Client: A glutamate sits in a charged loop of my target, the DUF6429 domain-containing protein from Pseudomonadota, and an antibody Fv is modelled against it.

The target is: MEIDKEKVDEAVLALLHLTLHDEGRAWKSFDWETLNRLHEKGLIQSPVSKAKSVVFTDKGLKESERLLHQLFAKQL

The starting Fv is: VH: QVQLQQSGPRLVRPSQTLSLTCAISGDSVSSVALVESWIRQSPSRGLEWLGRTSQTLTLRNKYAVSVESRITVNPDTSRNQFTLQLNSVTPEDTALYYCARIDLVGPDIGALDYWGQGTLVTVSS VL: QSALTQPASVSGSPGQSITISCTGTSSVDIGDGYVHWYQQHPDKAPKVLLYEDSKRPSGVSSRFSGSKSGNTASLTISGLQAEDQADYHCQSFDSSSRRVFGGGTKLTVL

The predicted pose of the binder on its target:
Amino acid sequence: MEIDKEKVDEAVLALLHLTLHDEGRAWKSFDWETLNRLHEKGLIQSPVSKAKSVVFTDKGLKESERLLHQLFAKQL
Amino acid sequence: QVQLQQSGPRLVRPSQTLSLTCAISGDSVSSVALVESWIRQSPSRGLEWLGRTSQTLTLRNKYAVSVESRITVNPDTSRNQFTLQLNSVTPEDTALYYCARIDLVGPDIGALDYWGQGTLVTVSS
Amino acid sequence: QSALTQPASVSGSPGQSITISCTGTSSVDIGDGYVHWYQQHPDKAPKVLLYEDSKRPSGVSSRFSGSKSGNTASLTISGLQAEDQADYHCQSFDSSSRRVFGGGTKLTVL
Repeated sequence: MEIDKEKVDEAVLALLHLTLHDEGRAWKSFDWETLNRLHEKGLIQSPVSKAKSVVFTDKGLKESERLLHQLFAKQL
Repeated sequence: QVQLQQSGPRLVRPSQTLSLTCAISGDSVSSVALVESWIRQSPSRGLEWLGRTSQTLTLRNKYAVSVESRITVNPDTSRNQFTLQLNSVTPEDTALYYCARIDLVGPDIGALDYWGQGTLVTVSS
Repeated sequence: QSALTQPASVSGSPGQSITISCTGTSSVDIGDGYVHWYQQHPDKAPKVLLYEDSKRPSGVSSRFSGSKSGNTASLTISGLQAEDQADYHCQSFDSSSRRVFGGGTKLTVL
């Protein structure tokens, strides 16, 4: 089975939005490689730190909310 | 450089609605990650965060417990502004009111980087 | 009253070091979060002094330092100068991600 890393990155970015706190932070709750790819895409600031959280970029915060809605919001 | 300019009345009567506006200038305000807040300051309470707004919907409608039944903070992106409305004011709402915002792309992440000049609002008959 | 506890006032002489504390209350645990510090001179808006417990913005003197241990954050001003006379506010977030401030500390330079 071959894993689509782009779909993984989209799902993780969406789920990070569920951990949104302190007006722009998300908990470091996923693997290093995925967080690094999100950083390389300009969606979060560098995950290399002792902090328990990462910081969304402007683009990342917008995209994470969009993907959360697209992938996980209940239809009304 | 981002600048916040406040406007609104200096005197409001009890039971009325306090309305303040904060105009944002000095850069291209295209970011949706910006979070805008209202803060007030009085000798008895110090600095008191009142609430925030954002183009990010999950950040909207968060207000201080002390005022949440009476407050609304709204963006006005067409005018590059955001507003405060505080209903049913009493003399206890007399304070120096500030607007402020954060910029998630700057080095000072999570702190209120930009503040308006302040508006002293007196609530009295 | 305030969600974070600060001393109401501190004083020191030029050249001395002083420390201002900021302690979480039963409703706010700052041990798992970040504390920001603001300096406010008379008749002016607050400005960021320190962010994320100890980080200095560009243009802030290295005489200002911060730390946090357990539920207490500390601001230390070394080499006290007359222009340091101001109000100092700590700020964090509560468990619902509301911004909360300390009561403020008036620093007097003797």

How do they meet?

Consultant: That glutamate, E23, forms salt bridges with VH R52 and VL R99. VL also meets its neighbours D22 and R25, while VH reaches a helix bearing D58, L61, K62 and E65. Binder residues carry VH or VL, bare numbers are the target's, and numbering is sequential along each chain. All structures and all verdicts on binding are computed, not measured.

Client: Is VH V32I with VH D103S tolerated without loss of affinity?

Consultant: Yes, and predicted affinity even improves, so this mutant becomes the reference for further edits. Valine touches K62 and hydrogen-bonds to D58 through its backbone. The longer isoleucine gives up that bond but reaches L61 as well as K62. Its neighbours also lose their bonds to D58, while VH L104 gains L61. Better hydrophobic cover may be the reason, though VH 103, without lasting target contact in either form, could contribute indirectly.

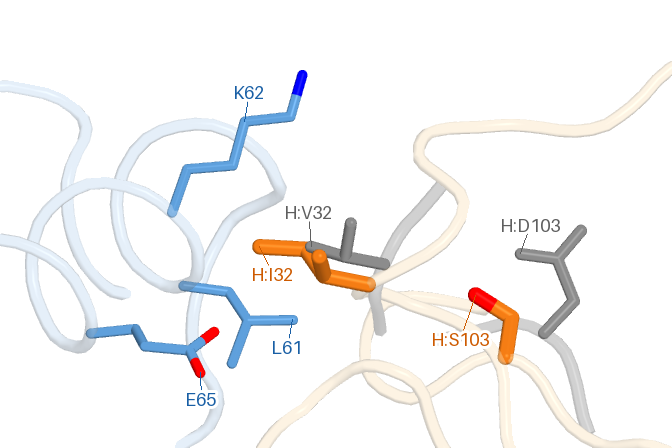
VH V32I and VH D103S with target L61, K62 and E65, the old binder laid onto the new pose, with old side chains gray, new ones orange and target residues blue. The close-ups each come from a single predicted structure, whose polar contacts are dashed; some don't hold up in repeat predictions, and the text doesn't count them.

Client: Is the effect of VH V35I with VL D32E positive, negative, or null?

Consultant: Negative for predicted affinity. VH 35 goes from grazing E23 to resting against it, and VL 32 keeps its salt bridge to K52, but VH I109 loses R25. The longer side chains may nudge the loop out of register.

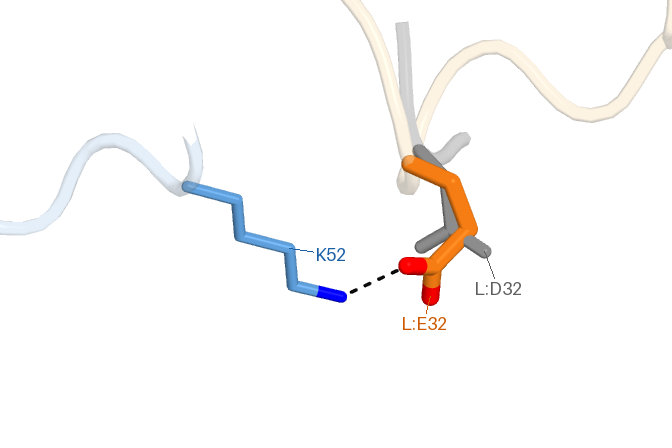
VL D32E with target K52.

Client: Suppose someone swaps in VH V35W and VH L104Y. Is that an upgrade for binding?

Consultant: No, a large predicted downgrade. In the reference, the valine skims E23 and the leucine lies against E23 and L61. The mutant cannot be placed reliably, so crowding by the aromatic rings is only a guess.

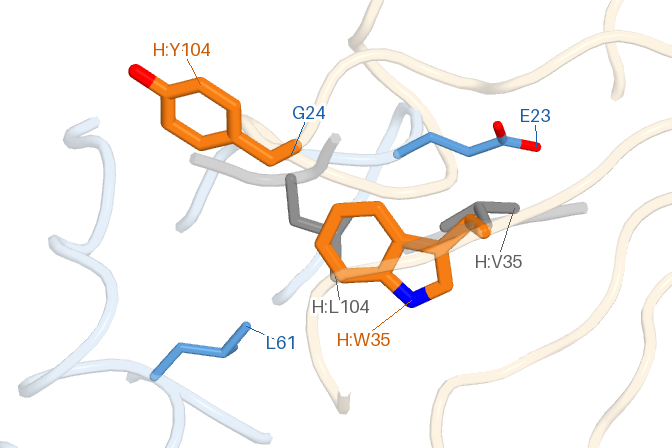
VH V35W and VH L104Y laid onto the reference pose, with target E23, G24 and L61.

Client: Can the Fv take VH I109V and VL G33H without losing affinity?

Consultant: Yes, computed affinity rises, and this is the new reference. The shorter valine keeps G24 and V55 but releases R25. Where glycine has no steady partner, histidine touches D22 and hydrogen-bonds to it, and the VH V105 backbone gains a bond to Q45. A donor beside an aspartate plausibly helps, but neither edit is seen alone.

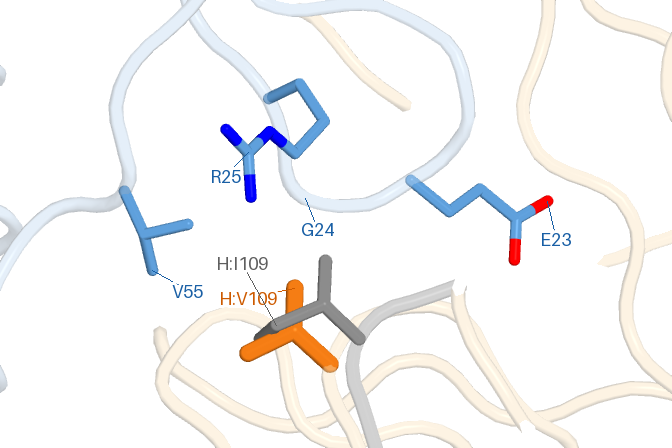
VH I109V with target E23, G24, R25 and V55.

Client: Is VH T56D positive, negative, or null for affinity?

Consultant: Essentially null in the prediction, so the reference stands. Threonine only brushes H17, L20, L61 and E65. Aspartate hydrogen-bonds to H17 but brings a negative charge near E65, and the bond to Q45 goes. Gain and cost may cancel.

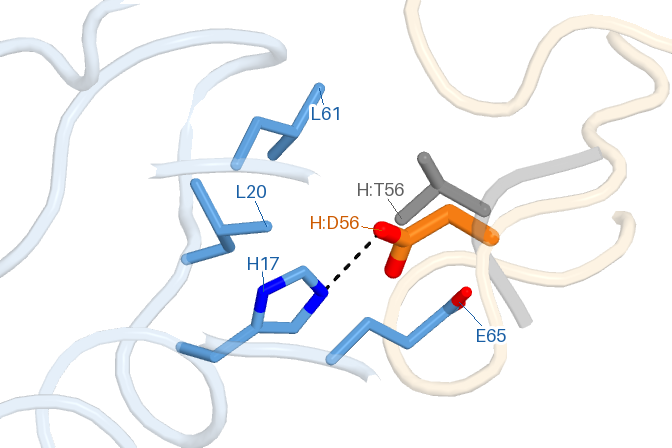
VH T56D with target H17, L20, L61 and E65.

Client: Would swapping in VL F93I be an upgrade?

Consultant: No, a steep downgrade in modelled binding. Both side chains contact D22, but with isoleucine, VL S97 loses its hydrogen bonds to the side chain and backbone of D22. The flat ring seems to hold this corner in a way a branched side chain cannot.

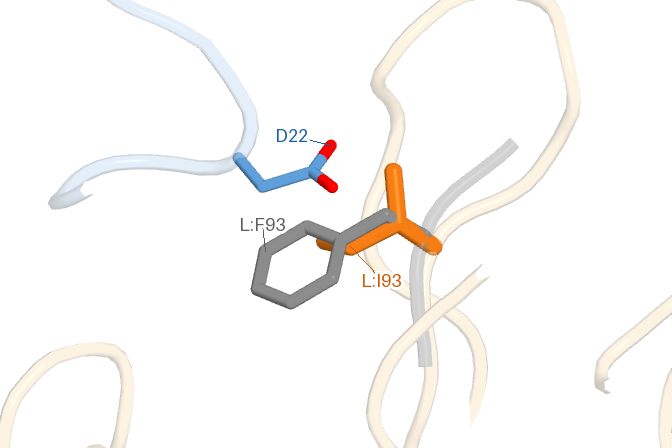
VL F93I with target D22.

Client: Is VH I102Y with VL R99K tolerated?

Consultant: No, predicted affinity falls sharply. Tyrosine keeps isoleucine's contact with E23 and adds a hydrogen bond, but lysine hardly reaches E23, and arginine's salt bridge is gone. Positive charge alone appears insufficient without arginine's reach and forked tip, although the tyrosine may share the blame.

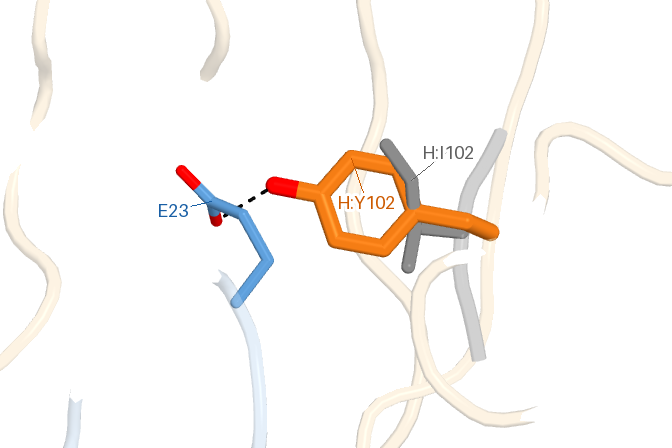
VH I102Y with target E23.

Client: Which way does VH T56P move affinity, if at all?

Consultant: Downward, by the prediction. Proline sits closer against H17 than threonine does, but VH T58 stops packing there and the VH L57 backbone loses its bond to E65. Proline's rigid ring probably bends this binder loop unfavorably.

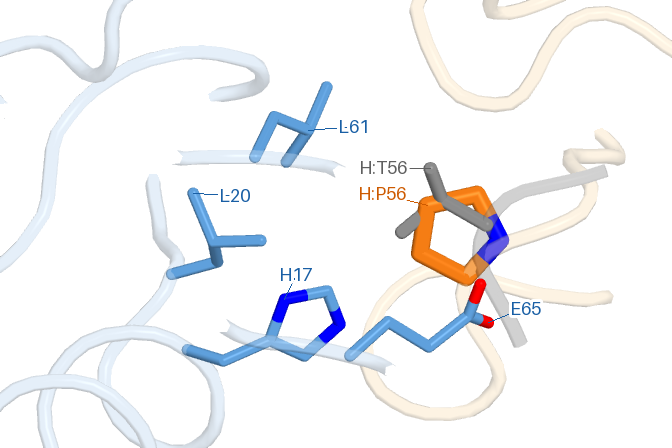
VH T56P with target H17, L20, L61 and E65.

Client: Suppose VH L104K goes in. Is that an upgrade?

Consultant: No, binding is expected to be far weaker. Leucine spans E23 and L61, whereas lysine merely grazes D58. The pose shifts, and VH I32 comes off L61 and K62. Despite the acids nearby, this spot seems to need a hydrophobic side chain.

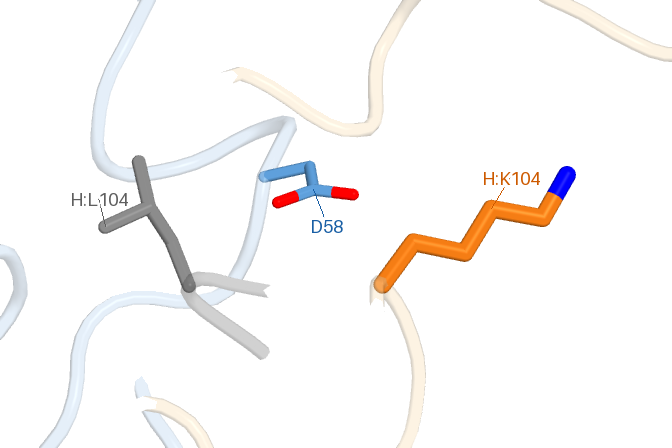
VH L104K with target D58, the old binder laid onto the new pose.

Client: Does affinity hold with VH I32T and VH S37K?

Consultant: No, the computed loss is large. Threonine retains only K62 from isoleucine's contacts with L61, K62 and E65. Lysine forms a salt bridge to E23, which serine scarcely reaches, but VH V105 loses Q45 and L61, and VH V109 loses G24. Thinner cover on the helix, crowding around E23, or both could outweigh the new bridge.

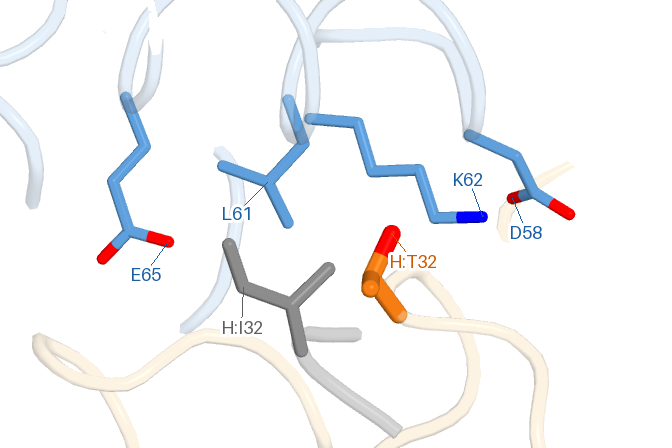
VH I32T with target D58, L61, K62 and E65.

Client: Is the effect of VH R52S positive, negative, or null?

Consultant: Negative for modelled affinity. Arginine lies along E23 and pairs with its charge, while serine makes no lasting target contact. New contacts from VL F93 to E23 and VL S97 to H21 apparently fail to compensate. As a lone edit, this is good evidence for the arginine's value.

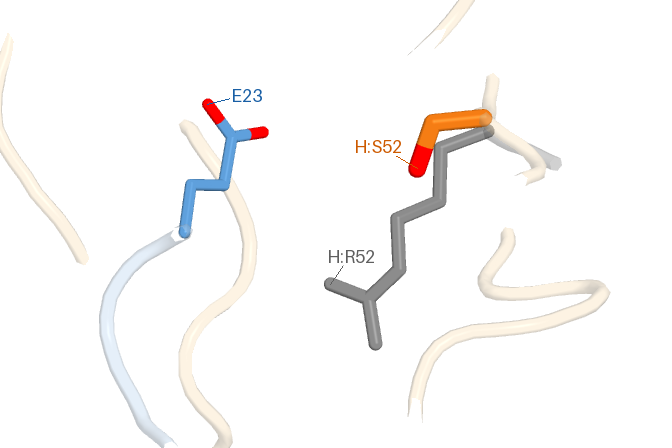
VH R52S with target E23.

Client: Would VH L57V plus VL R99Y be an upgrade?

Consultant: No, a predicted downgrade. Valine preserves the backbone bond to E65 and adds packing there. Tyrosine leans on E23 but cannot replace arginine's salt bridge. That lost pairing is the likelier cause, though the edits come together.

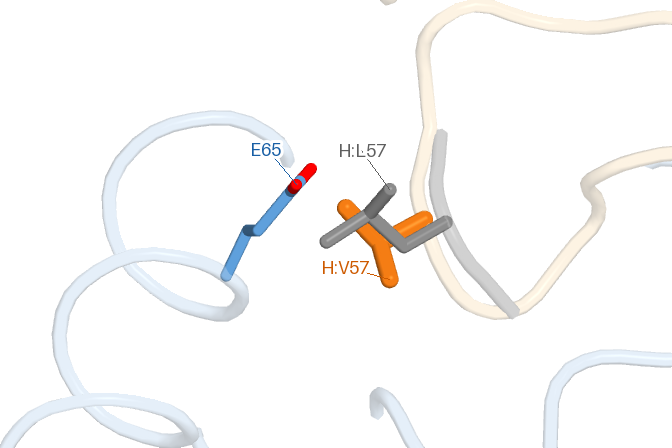
VH L57V with target E65.

Client: Is VH I102Y tolerated alongside VL Y34Q?

Consultant: No, predicted affinity is lost. In a shifted pose, VH 102 moves from touching E23 to hydrogen-bonding with D22, and VL 34 leaves R25 for E23. VH R52 switches its salt bridge from E23 to D22, and VH I32 loses K62. The rearranged network seems a poorer fit, with neither edit separable as the cause.

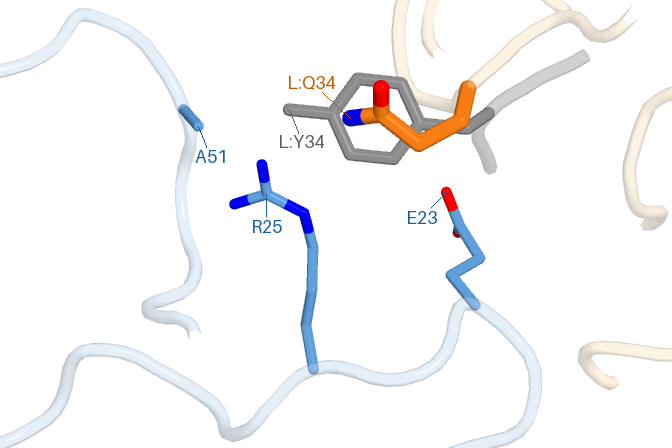
VL Y34Q with target E23, R25 and A51.

Client: And VH A33R with VH L59R: positive, negative, or null?

Consultant: Strongly negative for computed binding. In the reference, the alanine lightly touches D58 and L61, and the leucine brushes L20. The mutant has no trustworthy pose, so contacts cannot explain the result.

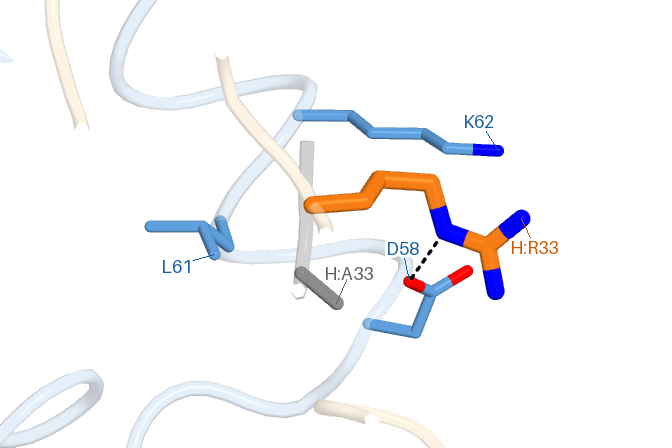
VH A33R with target D58, L61 and K62.

Client: Suppose someone swaps in VH V105Y and VL R99H. An upgrade?

Consultant: No, a downgrade in expected binding. Tyrosine keeps T57 and picks up D58, but gives up valine's L61 contact and backbone bond to Q45. Histidine offers E23 a hydrogen bond in place of a salt bridge. Either exchange could account for the decline.

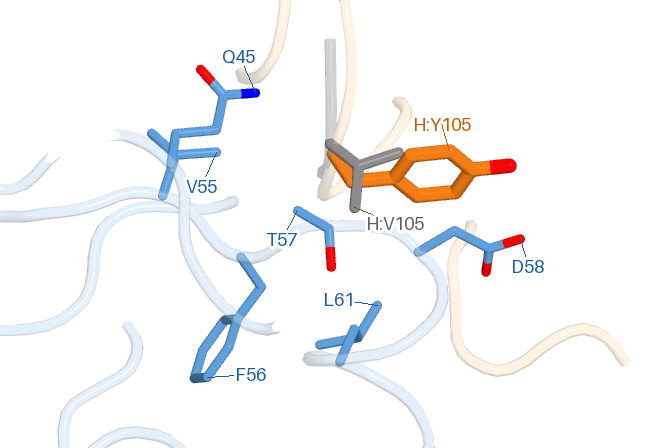
VH V105Y with target Q45, V55, F56, T57, D58 and L61.

Client: Is VH E36W tolerated without loss of affinity?

Consultant: Yes, predicted affinity even improves, making this the reference. Neither residue has steady contact with the target, yet VH V35 now rests on E23, VH L57 reaches L68, and VH T58 bonds to the H17 backbone. VH R52 loses packing on E23 but keeps its bridge. The effect looks indirect, perhaps because tryptophan fills space within VH and supports its loops.

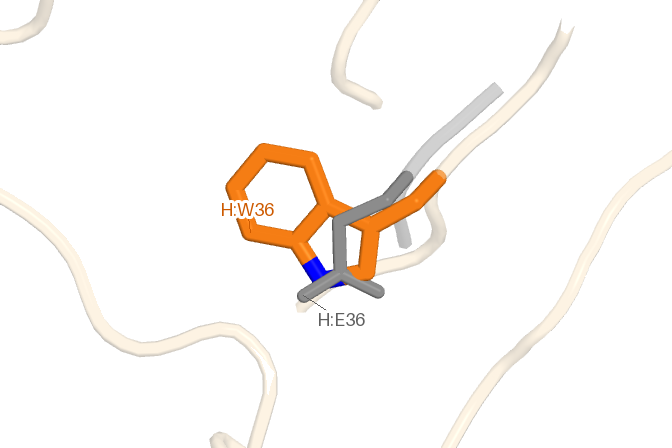
VH E36W, with no target residue close enough to draw.

Client: Is VL E52R with VL F93A positive, negative, or null?

Consultant: Heavily negative in the prediction. The reference glutamate pairs with R25, and the phenylalanine lies against D22. No reliable pose emerges for the mutant, but arginine would presumably repel R25, and alanine removes the ring that VL F93I already suggests is important.

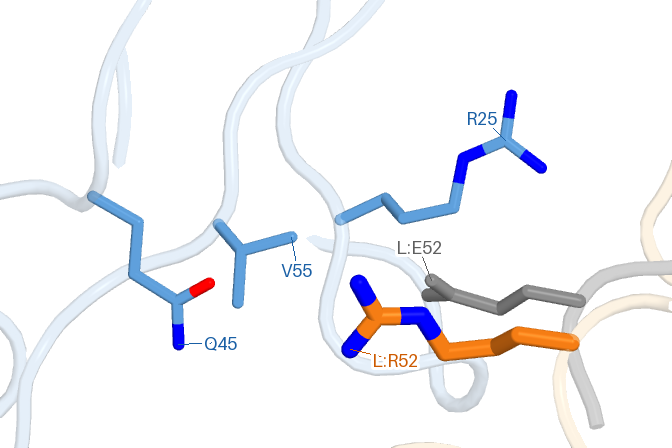
VL E52R with target R25, Q45 and V55.

Client: Which design ranks best overall?

Consultant: The one carrying VH V32I, VH E36W, VH D103S, VH I109V and VL G33H, whose predicted binding is far better than the starting Fv's and whose interface is modelled with confidence.

Its sequence is: VH: QVQLQQSGPRLVRPSQTLSLTCAISGDSVSSIALVWSWIRQSPSRGLEWLGRTSQTLTLRNKYAVSVESRITVNPDTSRNQFTLQLNSVTPEDTALYYCARISLVGPDVGALDYWGQGTLVTVSS VL: QSALTQPASVSGSPGQSITISCTGTSSVDIGDHYVHWYQQHPDKAPKVLLYEDSKRPSGVSSRFSGSKSGNTASLTISGLQAEDQADYHCQSFDSSSRRVFGGGTKLTVL

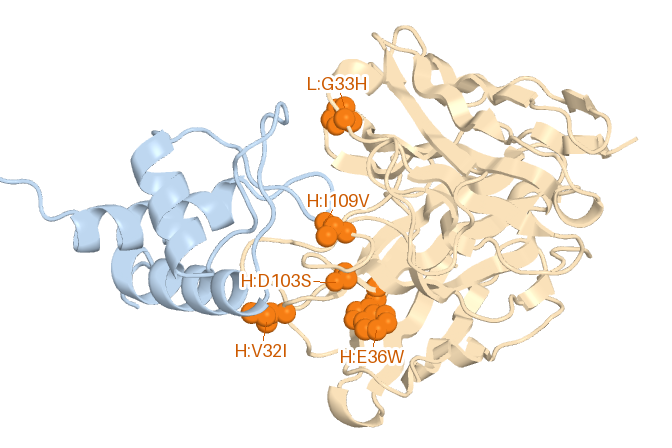
The whole final complex, with the target pale blue, the binder pale orange and side chains that differ from the start as orange spheres.

Client: So what does this target want from a binder?

Consultant: At the charged loop, the predictions favor well-placed partners: arginines at VH 52 and VL 99 for E23, and VL E52 and VL Y34 for R25. Around D22, they favor an aromatic ring at VL 93, with hydrogen bonds from VL S97 and VL H33.

Beside that loop, they favor aliphatic side chains, with VH I32, VH L104 and VH V105 around L61, and VH V109 on G24 and V55. VH L57 and VH T58 hold E65 and H17 with hydrogen bonds and packing, and tryptophan at VH 36 appears to help from behind the interface.

They argue against lysine at VH 104, proline at VH 56, and losing the VL 93 ring or either arginine at E23. Mutants with added bulk near E23 also fare poorly, though always as paired edits. In these models, a new polar contact seldom pays when it displaces existing packing or a salt bridge.